Biochemist: The target is a HypC/HybG/HupF family hydrogenase formation chaperone from Thermoprotei: MCLGVIGKVVEIDEETKLAKVDVGGAIIQADSSFEDVSVGDYVVVHAGVIISKSTEEDYRLREEIFKAIGY

The starting binder is a nanobody: QVQLVETGGGLVQAGGSLRLSCAASGRAVSSYHMAWFRQAPGTEREFVALINPGGKDNYADSVKGRFVISRDNDKNMAYLQMNSLKSEDTAIYYCGAIRVTRDSYYGPLELFLYWGQGTQVTVSS

Backbone model:
Amino acid sequence: MCLGVIGKVVEIDEETKLAKVDVGGAIIQADSSFEDVSVGDYVVVHAGVIISKSTEEDYRLREEIFKAIGY
Amino acid sequence: QVQLVETGGGLVQAGGSLRLSCAASGRAVSSYHMAWFRQAPGTEREFVALINPGGKDNYADSVKGRFVISRDNDKNMAYLQMNSLKSEDTAIYYCGAIRVTRDSYYGPLELFLYWGQGTQVTVSS
Repeated sequence: MCLGVIGKVVEIDEETKLAKVDVGGAIIQADSSFEDVSVGDYVVVHAGVIISKSTEEDYRLREEIFKAIGY
Repeated sequence: QVQLVETGGGLVQAGGSLRLSCAASGRAVSSYHMAWFRQAPGTEREFVALINPGGKDNYADSVKGRFVISRDNDKNMAYLQMNSLKSEDTAIYYCGAIRVTRDSYYGPLELFLYWGQGTQVTVSS
């Protein structure tokens, strides 16, 4: 299982299907065409694409792991 | 692919000890961080302990001084020694193998996590 880059969708352009995703203080763009996502959803982004939905719990778990590793 | 199998869970009296084992297969995990997580009913999965490839360990505050994580890279194993067990330690315990890479497209770190099906630990008072 890949936790990848997890972020919160803050905007979706319905014409282009491009989403803006907040990944902990930075905004990235990702193609939302392959998942049924809404603003406020947590998502996994890989290679510029939303590849799955996620949860706030998984986002926090990812952050705990990085803290334990020392990032 | 990395597959992980946890063993050693069971029923134990408060104040007792238990040792969990995690067998990894499919790939050597010597370059991975190894970790333990746990989840009790009605709670979120929480971090317990992590040991880096070089053997440096880190613990959640709730288990510090009572639990010891270790690894044996020759056997592709990780372990969690749990001492002075309390009822709040009751949970399903999951072993994790973690690799971190950088996604050049976005610059952020990607985290690869593999974990098993877990093993139940029940601490009776």

Where do they meet?

Structural biologist: Numbering sequentially along each chain, without an antibody scheme, the binder's framework residues Phe37 and Phe47 lie against a target helix bearing Leu61, Ile65 and Ala68. Its long CDR3 loop reaches both that helix and the target's N-terminal stretch, Met1 to Val5. All structures and binding changes here come from computational prediction, not measurement.

Biochemist: Binder Thr101 has no stable contact, Leu109 touches target Arg62, Phe66 and Tyr71, and Leu113 meets target Met1 and Leu3. Is T101L+L109S+L113I expected to keep, gain or lose binding?

Structural biologist: Likely to keep it, so the start remains the running best. Ser109 loses target Tyr71, Ile113 preserves leucine's contacts, and binder Pro108 gains target Val23 and Ile28, perhaps compensating.

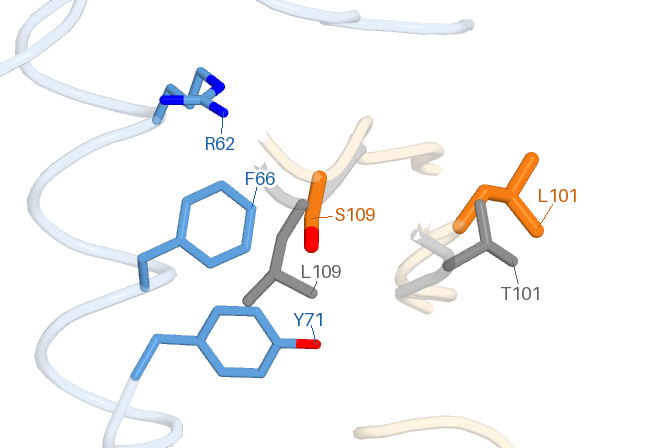
L109S and T101L with target Arg62, Phe66 and Tyr71, showing old side chains in gray, new ones in orange and target residues in blue. In every panel, a dashed line is a polar contact in that particular model; the text goes by what most predictions agree on, which may be fewer bonds.

Biochemist: Would K56D+L109S, pairing that serine with a mutation at a lysine lacking steady contact, strengthen the grip?

Structural biologist: No, predicted binding stays roughly where it was, and neither is kept. Asp56 finds no partner. Ser109 retains leucine's contacts and hydrogen-bonds to target Tyr71, suggesting that this position needs no large hydrophobic side chain.

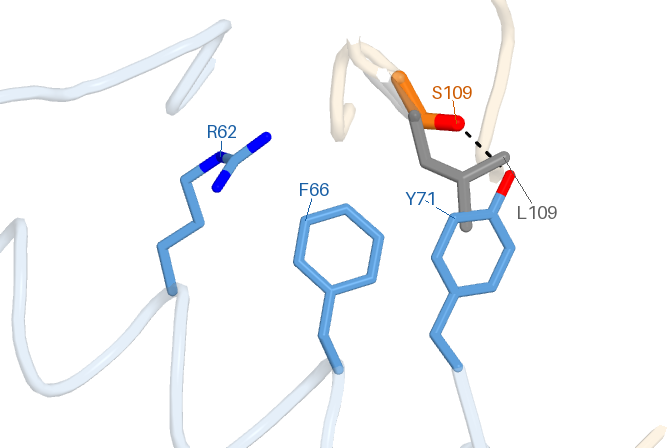
L109S with target Arg62, Phe66 and Tyr71.

Biochemist: Binder Tyr106 rests on target Ala47, Glu110 hydrogen-bonds to target His46, and Leu113 lies against target Leu3. What's the effect of Y106L+E110P+L113D on binding?

Structural biologist: Negative, by prediction, so we stay with the start. No reliable pose emerges. Proline might constrain the loop, or aspartate might sit poorly beside target Leu3, but no contacts are available to confirm either idea.

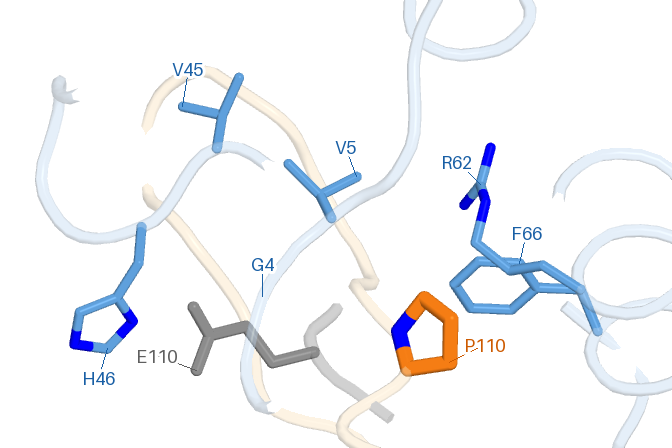
E110P with target Gly4, Val5, Val45 and His46.

Biochemist: Binder Asn52 lacks a steady partner, Pro108 touches target Val5, and Glu110 still bonds to target His46. Is the effect of N52D+P108V+E110K on affinity positive, negative or null?

Structural biologist: Positive in the prediction, making this the running best. Val108 touches target Val5 and Val23, Lys110 lies against target Gly4 and Val5, and Asp52 remains unengaged. Binder Asp103, Tyr105 and Tyr106 gain target Val5, Gly48 and Ile28, respectively, although Leu109 loses its backbone bond to target Arg62. Broader coverage of this nonpolar patch may explain the gain, but no single mutation can claim it.

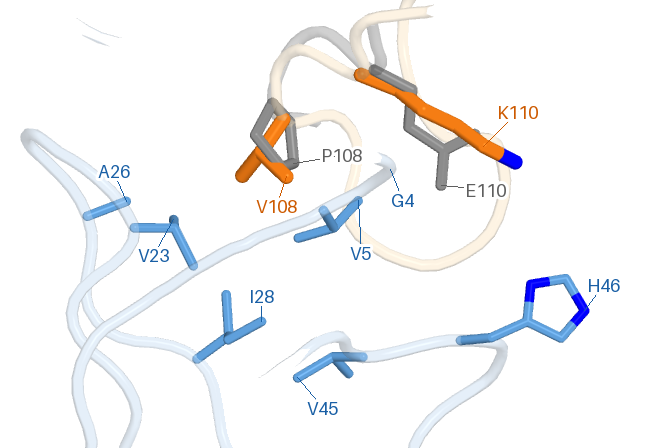
E110K and P108V with target Gly4, Val5, Val23 and His46.

Biochemist: Binder Tyr105 now covers target Ala47 and Gly48, Lys110 meets target Gly4 and Val5, and Leu113 pairs backbones with target Met1. With Y105H+K110T+L113K, would the binder hold on more firmly?

Structural biologist: No, about as firmly as before in the model, and the running best stands. His105 keeps tyrosine's contacts, Thr110 hydrogen-bonds to the backbone of target Gly4, and Lys113 disengages. Binder Leu111 trades target Leu3 for Arg62, so gains and losses may cancel.

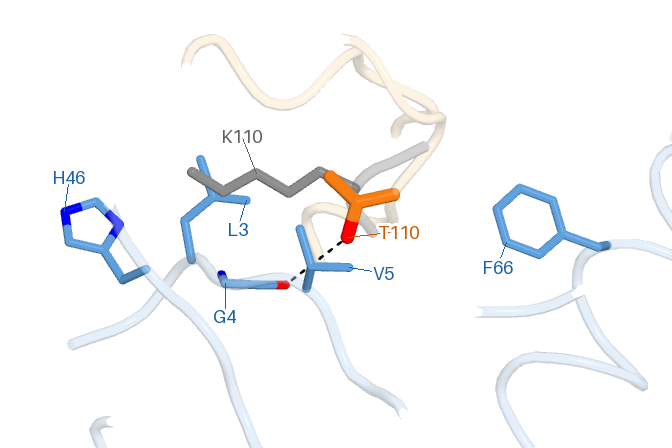
K110T with target Leu3, Gly4 and Val5.

Biochemist: Binder Leu113 has that backbone bond to target Met1, which Tyr114 only grazes. Would L113I+Y114D hurt how the binder sticks?

Structural biologist: No, it's predicted to help, and both mutations carry forward. Ile113 exchanges the bond for packing against target Ile65, while Asp114 still just brushes Met1. Binder Arg45 gains a backbone bond to target Arg60 and Leu111 reaches target Arg62, though Val100 loses target Phe66 and Tyr71. Leaning toward this part of the helix may be what helps.

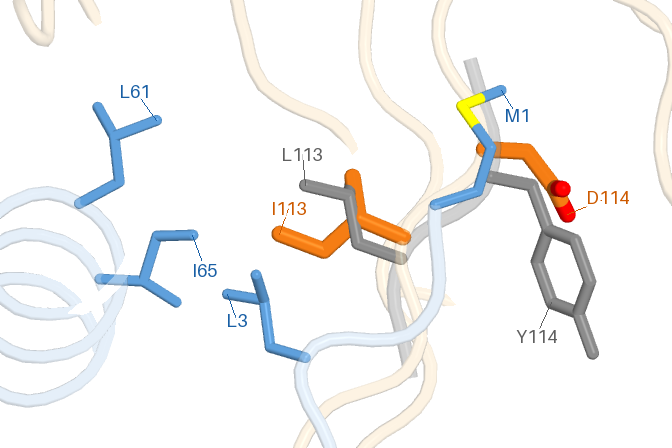
L113I and Y114D with target Met1, Leu3, Leu61 and Ile65.

Biochemist: Binder Ile98 and Ile113 both touch target Ile65, and Lys110 lies on target Gly4 and Val5. Should I98L+K110T+I113L keep, gain or lose binding?

Structural biologist: It's expected to lose binding and is set aside. Leu98 still touches target Ile65, Thr110 retains only Gly4, and Leu113 returns to Met1 and Leu3. The recent contacts with target Arg60 and Arg62 disappear, which fits the idea that they matter.

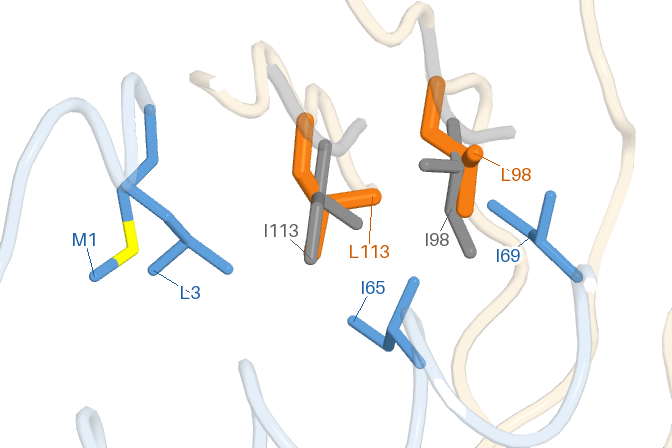
I113L and I98L with target Met1, Leu3, Ile65 and Ile69.

Biochemist: Binder Ser104 has no regular partner, Leu109 touches target Phe66 and Tyr71, and Phe112 touches target Cys2. Would S104P+L109S+F112Q strengthen the grip?

Structural biologist: Yes, predicted binding strengthens, giving a new running best. Ser109 keeps both aromatic neighbours, while Pro104 and Gln112 make no lasting contact. Binder Val100 regains target Tyr71, and binder Glu44 settles against target Arg60. Proline may steady the loop, but the contacts offer no clear explanation.

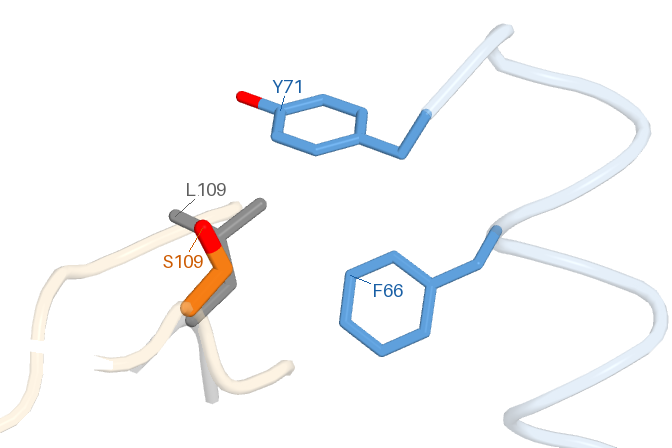
L109S with target Phe66 and Tyr71.

Biochemist: Binder Leu50 touches target Ala68 and Ile69, Val108 touches target Val5 and Val23, and Ile113 touches target Arg62 and Ile65. What's the effect of L50M+V108G+I113L?

Structural biologist: Negative, with a large predicted loss, so none is kept. Met50 preserves its contacts, but Gly108 makes none steadily, and Leu113 again leaves the helix for target Met1 and Leu3. Giving up packing on both surfaces probably accounts for the drop.

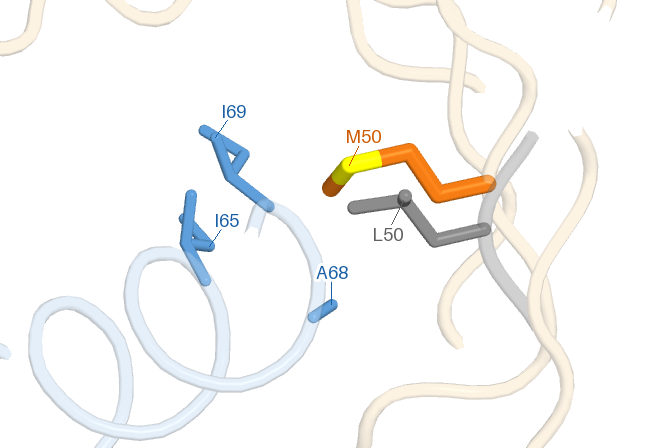
L50M with target Ile65, Ala68 and Ile69.

Biochemist: Binder Tyr106 now lies against target Ile28, Val45 and Gly48 and hydrogen-bonds to the Gln29 backbone. Val108 covers the target valines, and Lys110 bonds to the backbone of target Leu3. Is Y106L+V108A+K110R positive, negative or null for affinity?

Structural biologist: Strongly negative, as computed, leaving the running best unchanged. Leu106 touches target Val5 and Ile28 but has no hydroxyl for hydrogen bonding, and Ala108 loses contact. Arg110 reaches target Gly4 and His46, apparently too little to offset the smaller side chains.

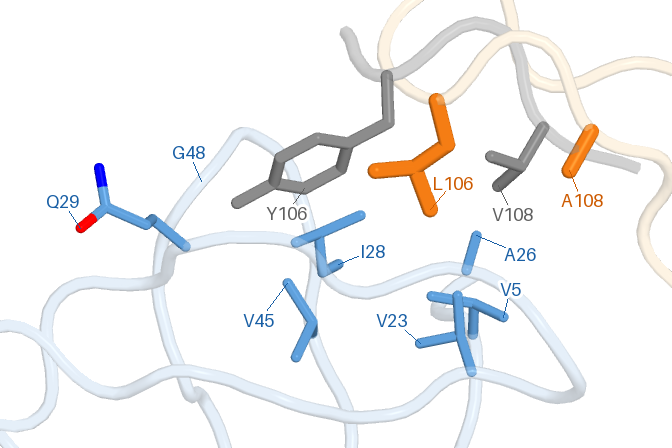
Y106L and V108A with target Val5, Val23, Ile28 and Gln29.

Biochemist: Binder His33 touches target Ile69, binder Asn58 touches and hydrogen-bonds to target Ala68, and Ser109 meets target Phe66 and Tyr71. Would H33Y+N58R+S109D hold more firmly?

Structural biologist: No, the modelled hold is about the same, and these aren't retained. Tyr33 and Asp109 keep the same partners. Arg58 bonds to the backbones of target Ala68 and Ile69, but binder Leu50 loses Ala68, possibly cancelling the benefit.

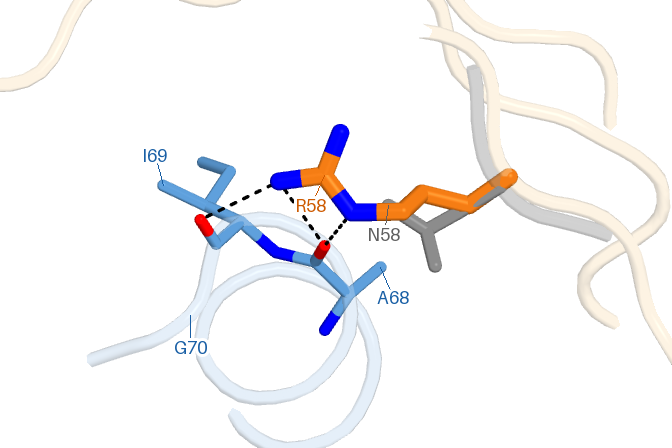
N58R with target Ala68, Ile69 and Gly70.

Biochemist: Binder Leu111 nestles among target Arg62, Ile65 and Phe66, binder Leu50 covers target Ala68 and Ile69, and Tyr106 spans the patch around target Ile28. Would L50G+Y106D+L111I hurt?

Structural biologist: Yes, it's predicted to hurt badly and is dropped. The pose shifts: Gly50 scarcely reaches target Ala68, Asp106 moves to target His46, and Ile111 touches target Phe66 and Ile69. The framework also loses contacts with target Glu57 and Leu61. Removing and reshaping hydrophobic side chains may let the binder slide along the helix.

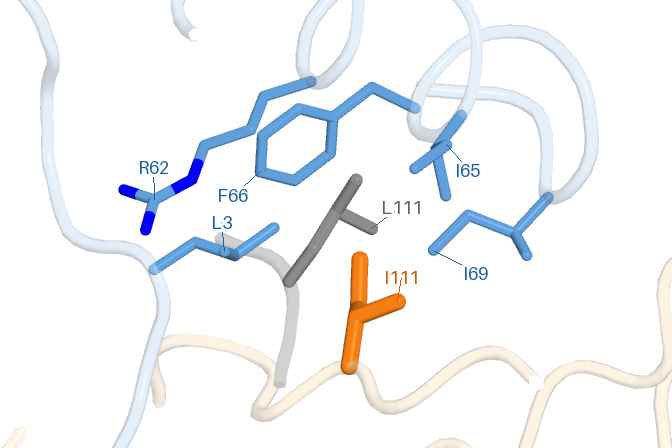
L111I with target Arg62, Ile65, Phe66 and Ile69.

Biochemist: Binder Tyr105 rests on target Ala47 and Gly48, Ser109 on target Phe66 and Tyr71, and Leu111 on the helix. Is Y105P+S109R+L111A expected to keep, gain or lose binding?

Structural biologist: Expected to lose a great deal, so the running best stays. The binder can't be placed with confidence. Alanine may be too small to fill leucine's place, though proline could also distort the loop.

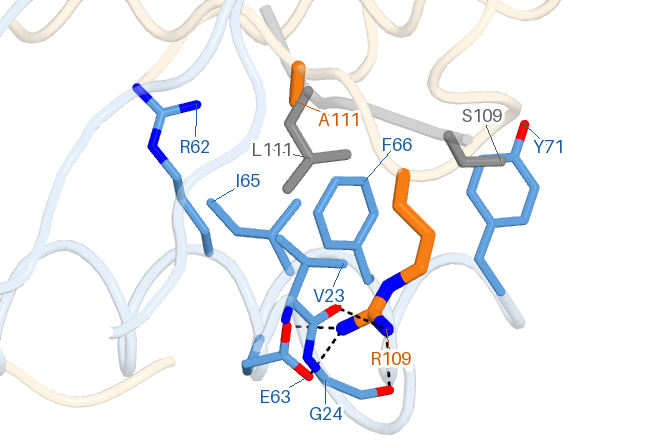
L111A and S109R with target Arg62, Ile65, Phe66 and Tyr71.

Biochemist: Binder Asn58 bonds to target Ala68, Tyr106 to target Gln29, and Leu111 sits against target Ile65 and Phe66. Would N58S+Y106N+L111R strengthen the grip?

Structural biologist: No, the predicted grip weakens sharply, and the design is discarded. Without a dependable pose, I can only infer that a charge suits leucine's nonpolar seat poorly and that asparagine cannot replace tyrosine's ring.

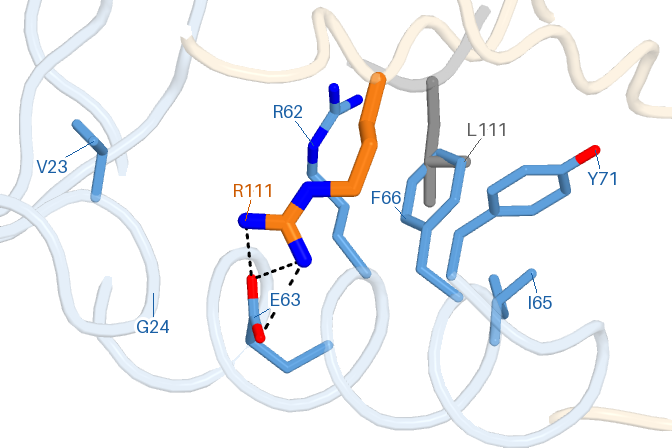
L111R with target Arg62, Ile65 and Phe66.

Biochemist: With binder Tyr106 on the patch around target Ile28, and Ser109 and Leu111 sharing target Phe66, what's the effect of Y106S+S109E+L111K?

Structural biologist: Negative, heavily so in the prediction, and nothing carries forward. The pose is again uncertain. Since position 109 tolerates aspartate in another design, I suspect the lost ring at 106 and the charge at 111 more than the glutamate.

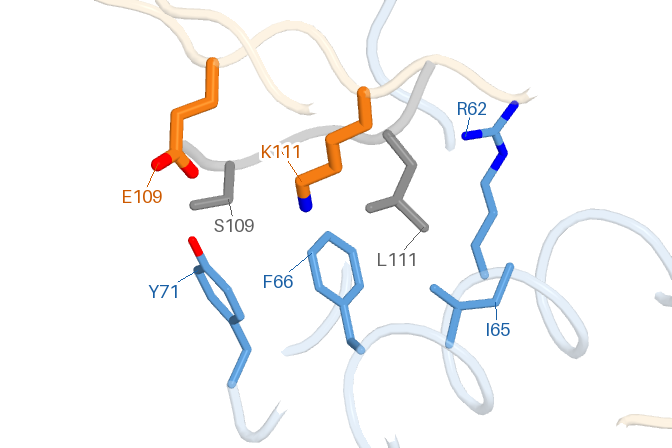
L111K and S109E, laid onto the earlier design's pose, with target Arg62, Ile65, Phe66 and Tyr71.

Biochemist: Binder Tyr105 and Tyr106 share target Gly48, and Lys110 bonds to target Leu3. Is the effect of Y105W+Y106R+K110F positive, negative or null?

Structural biologist: Negative, by a wide computed margin, so the running best holds. Trp105 has no stable contact, Arg106 touches only target Ala47, and Phe110 lies on target Gly4 and Val5. Losing tyrosine's fit against target Ile28 and Val45 plausibly contributes.

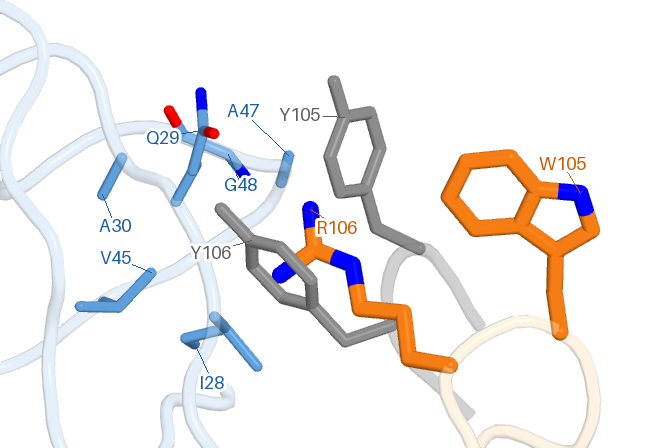
Y106R and Y105W with target Ile28, Gln29, Val45, Ala47 and Gly48.

Biochemist: Binder Thr101 still has no steady partner. With T101L alone, would the binder hold more firmly?

Structural biologist: Yes, more firmly by prediction, and it becomes the running best. Leu101 has no steady partner either, and binder Glu44 loses its packing against target Arg60. The gain belongs to this mutation, but the contacts don't explain it.

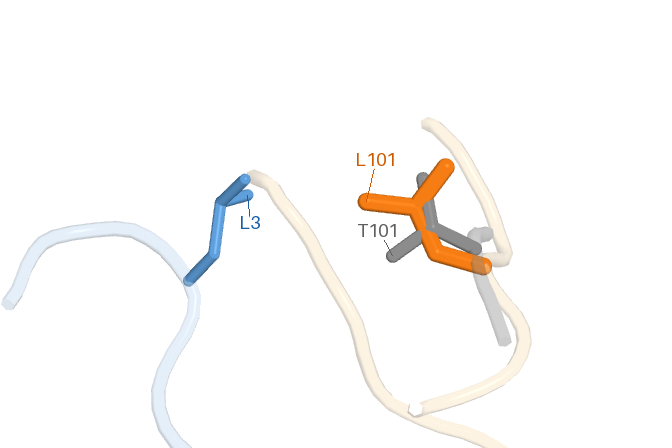
T101L with target Leu3.

Biochemist: Which design is best overall?

Structural biologist: That one, carrying N52D+T101L+S104P+P108V+L109S+E110K+F112Q+L113I+Y114D. It has a confidently modelled interface and far better predicted binding than the start: QVQLVETGGGLVQAGGSLRLSCAASGRAVSSYHMAWFRQAPGTEREFVALIDPGGKDNYADSVKGRFVISRDNDKNMAYLQMNSLKSEDTAIYYCGAIRVLRDPYYGVSKLQIDWGQGTQVTVSS

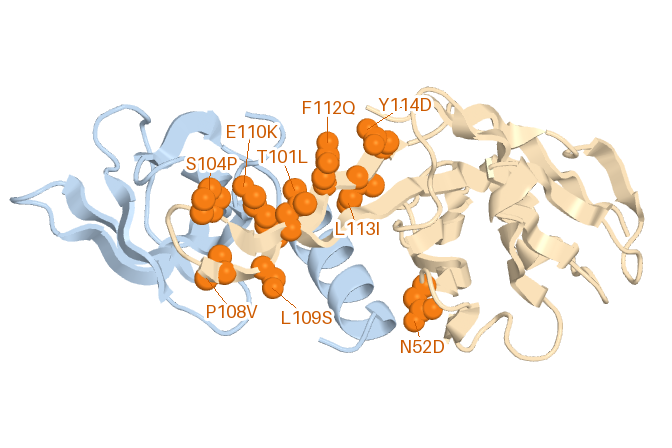
The final complex, with the target pale blue, the binder pale orange and side chains that differ from the start as orange spheres.

Biochemist: So what does this target want from a binder?

Structural biologist: The predictions favor hydrophobic coverage of two surfaces. Along the target helix, Leu61, Ile65, Phe66, Ala68 and Ile69 meet the binder's Phe37, Phe47, Leu50, Ile98, Leu111 and Trp115, with a salt bridge from binder Glu44 to target Arg60. Isoleucine at binder 113 is favored when it turns toward that helix. On the patch around target Val5, Ile28, Val45 and Gly48, the favored binder residues are Tyr106, offering a ring and a hydrogen bond, and Val108, offering nonpolar bulk, with Tyr105 and Lys110 alongside.

Binder position 109 accepts small polar residues, and Leu101 helps without steady contact. The predictions argue against shrinking Val108, replacing Tyr106, or making Leu111 smaller, charged or differently branched, although each warning comes from designs with several mutations at once.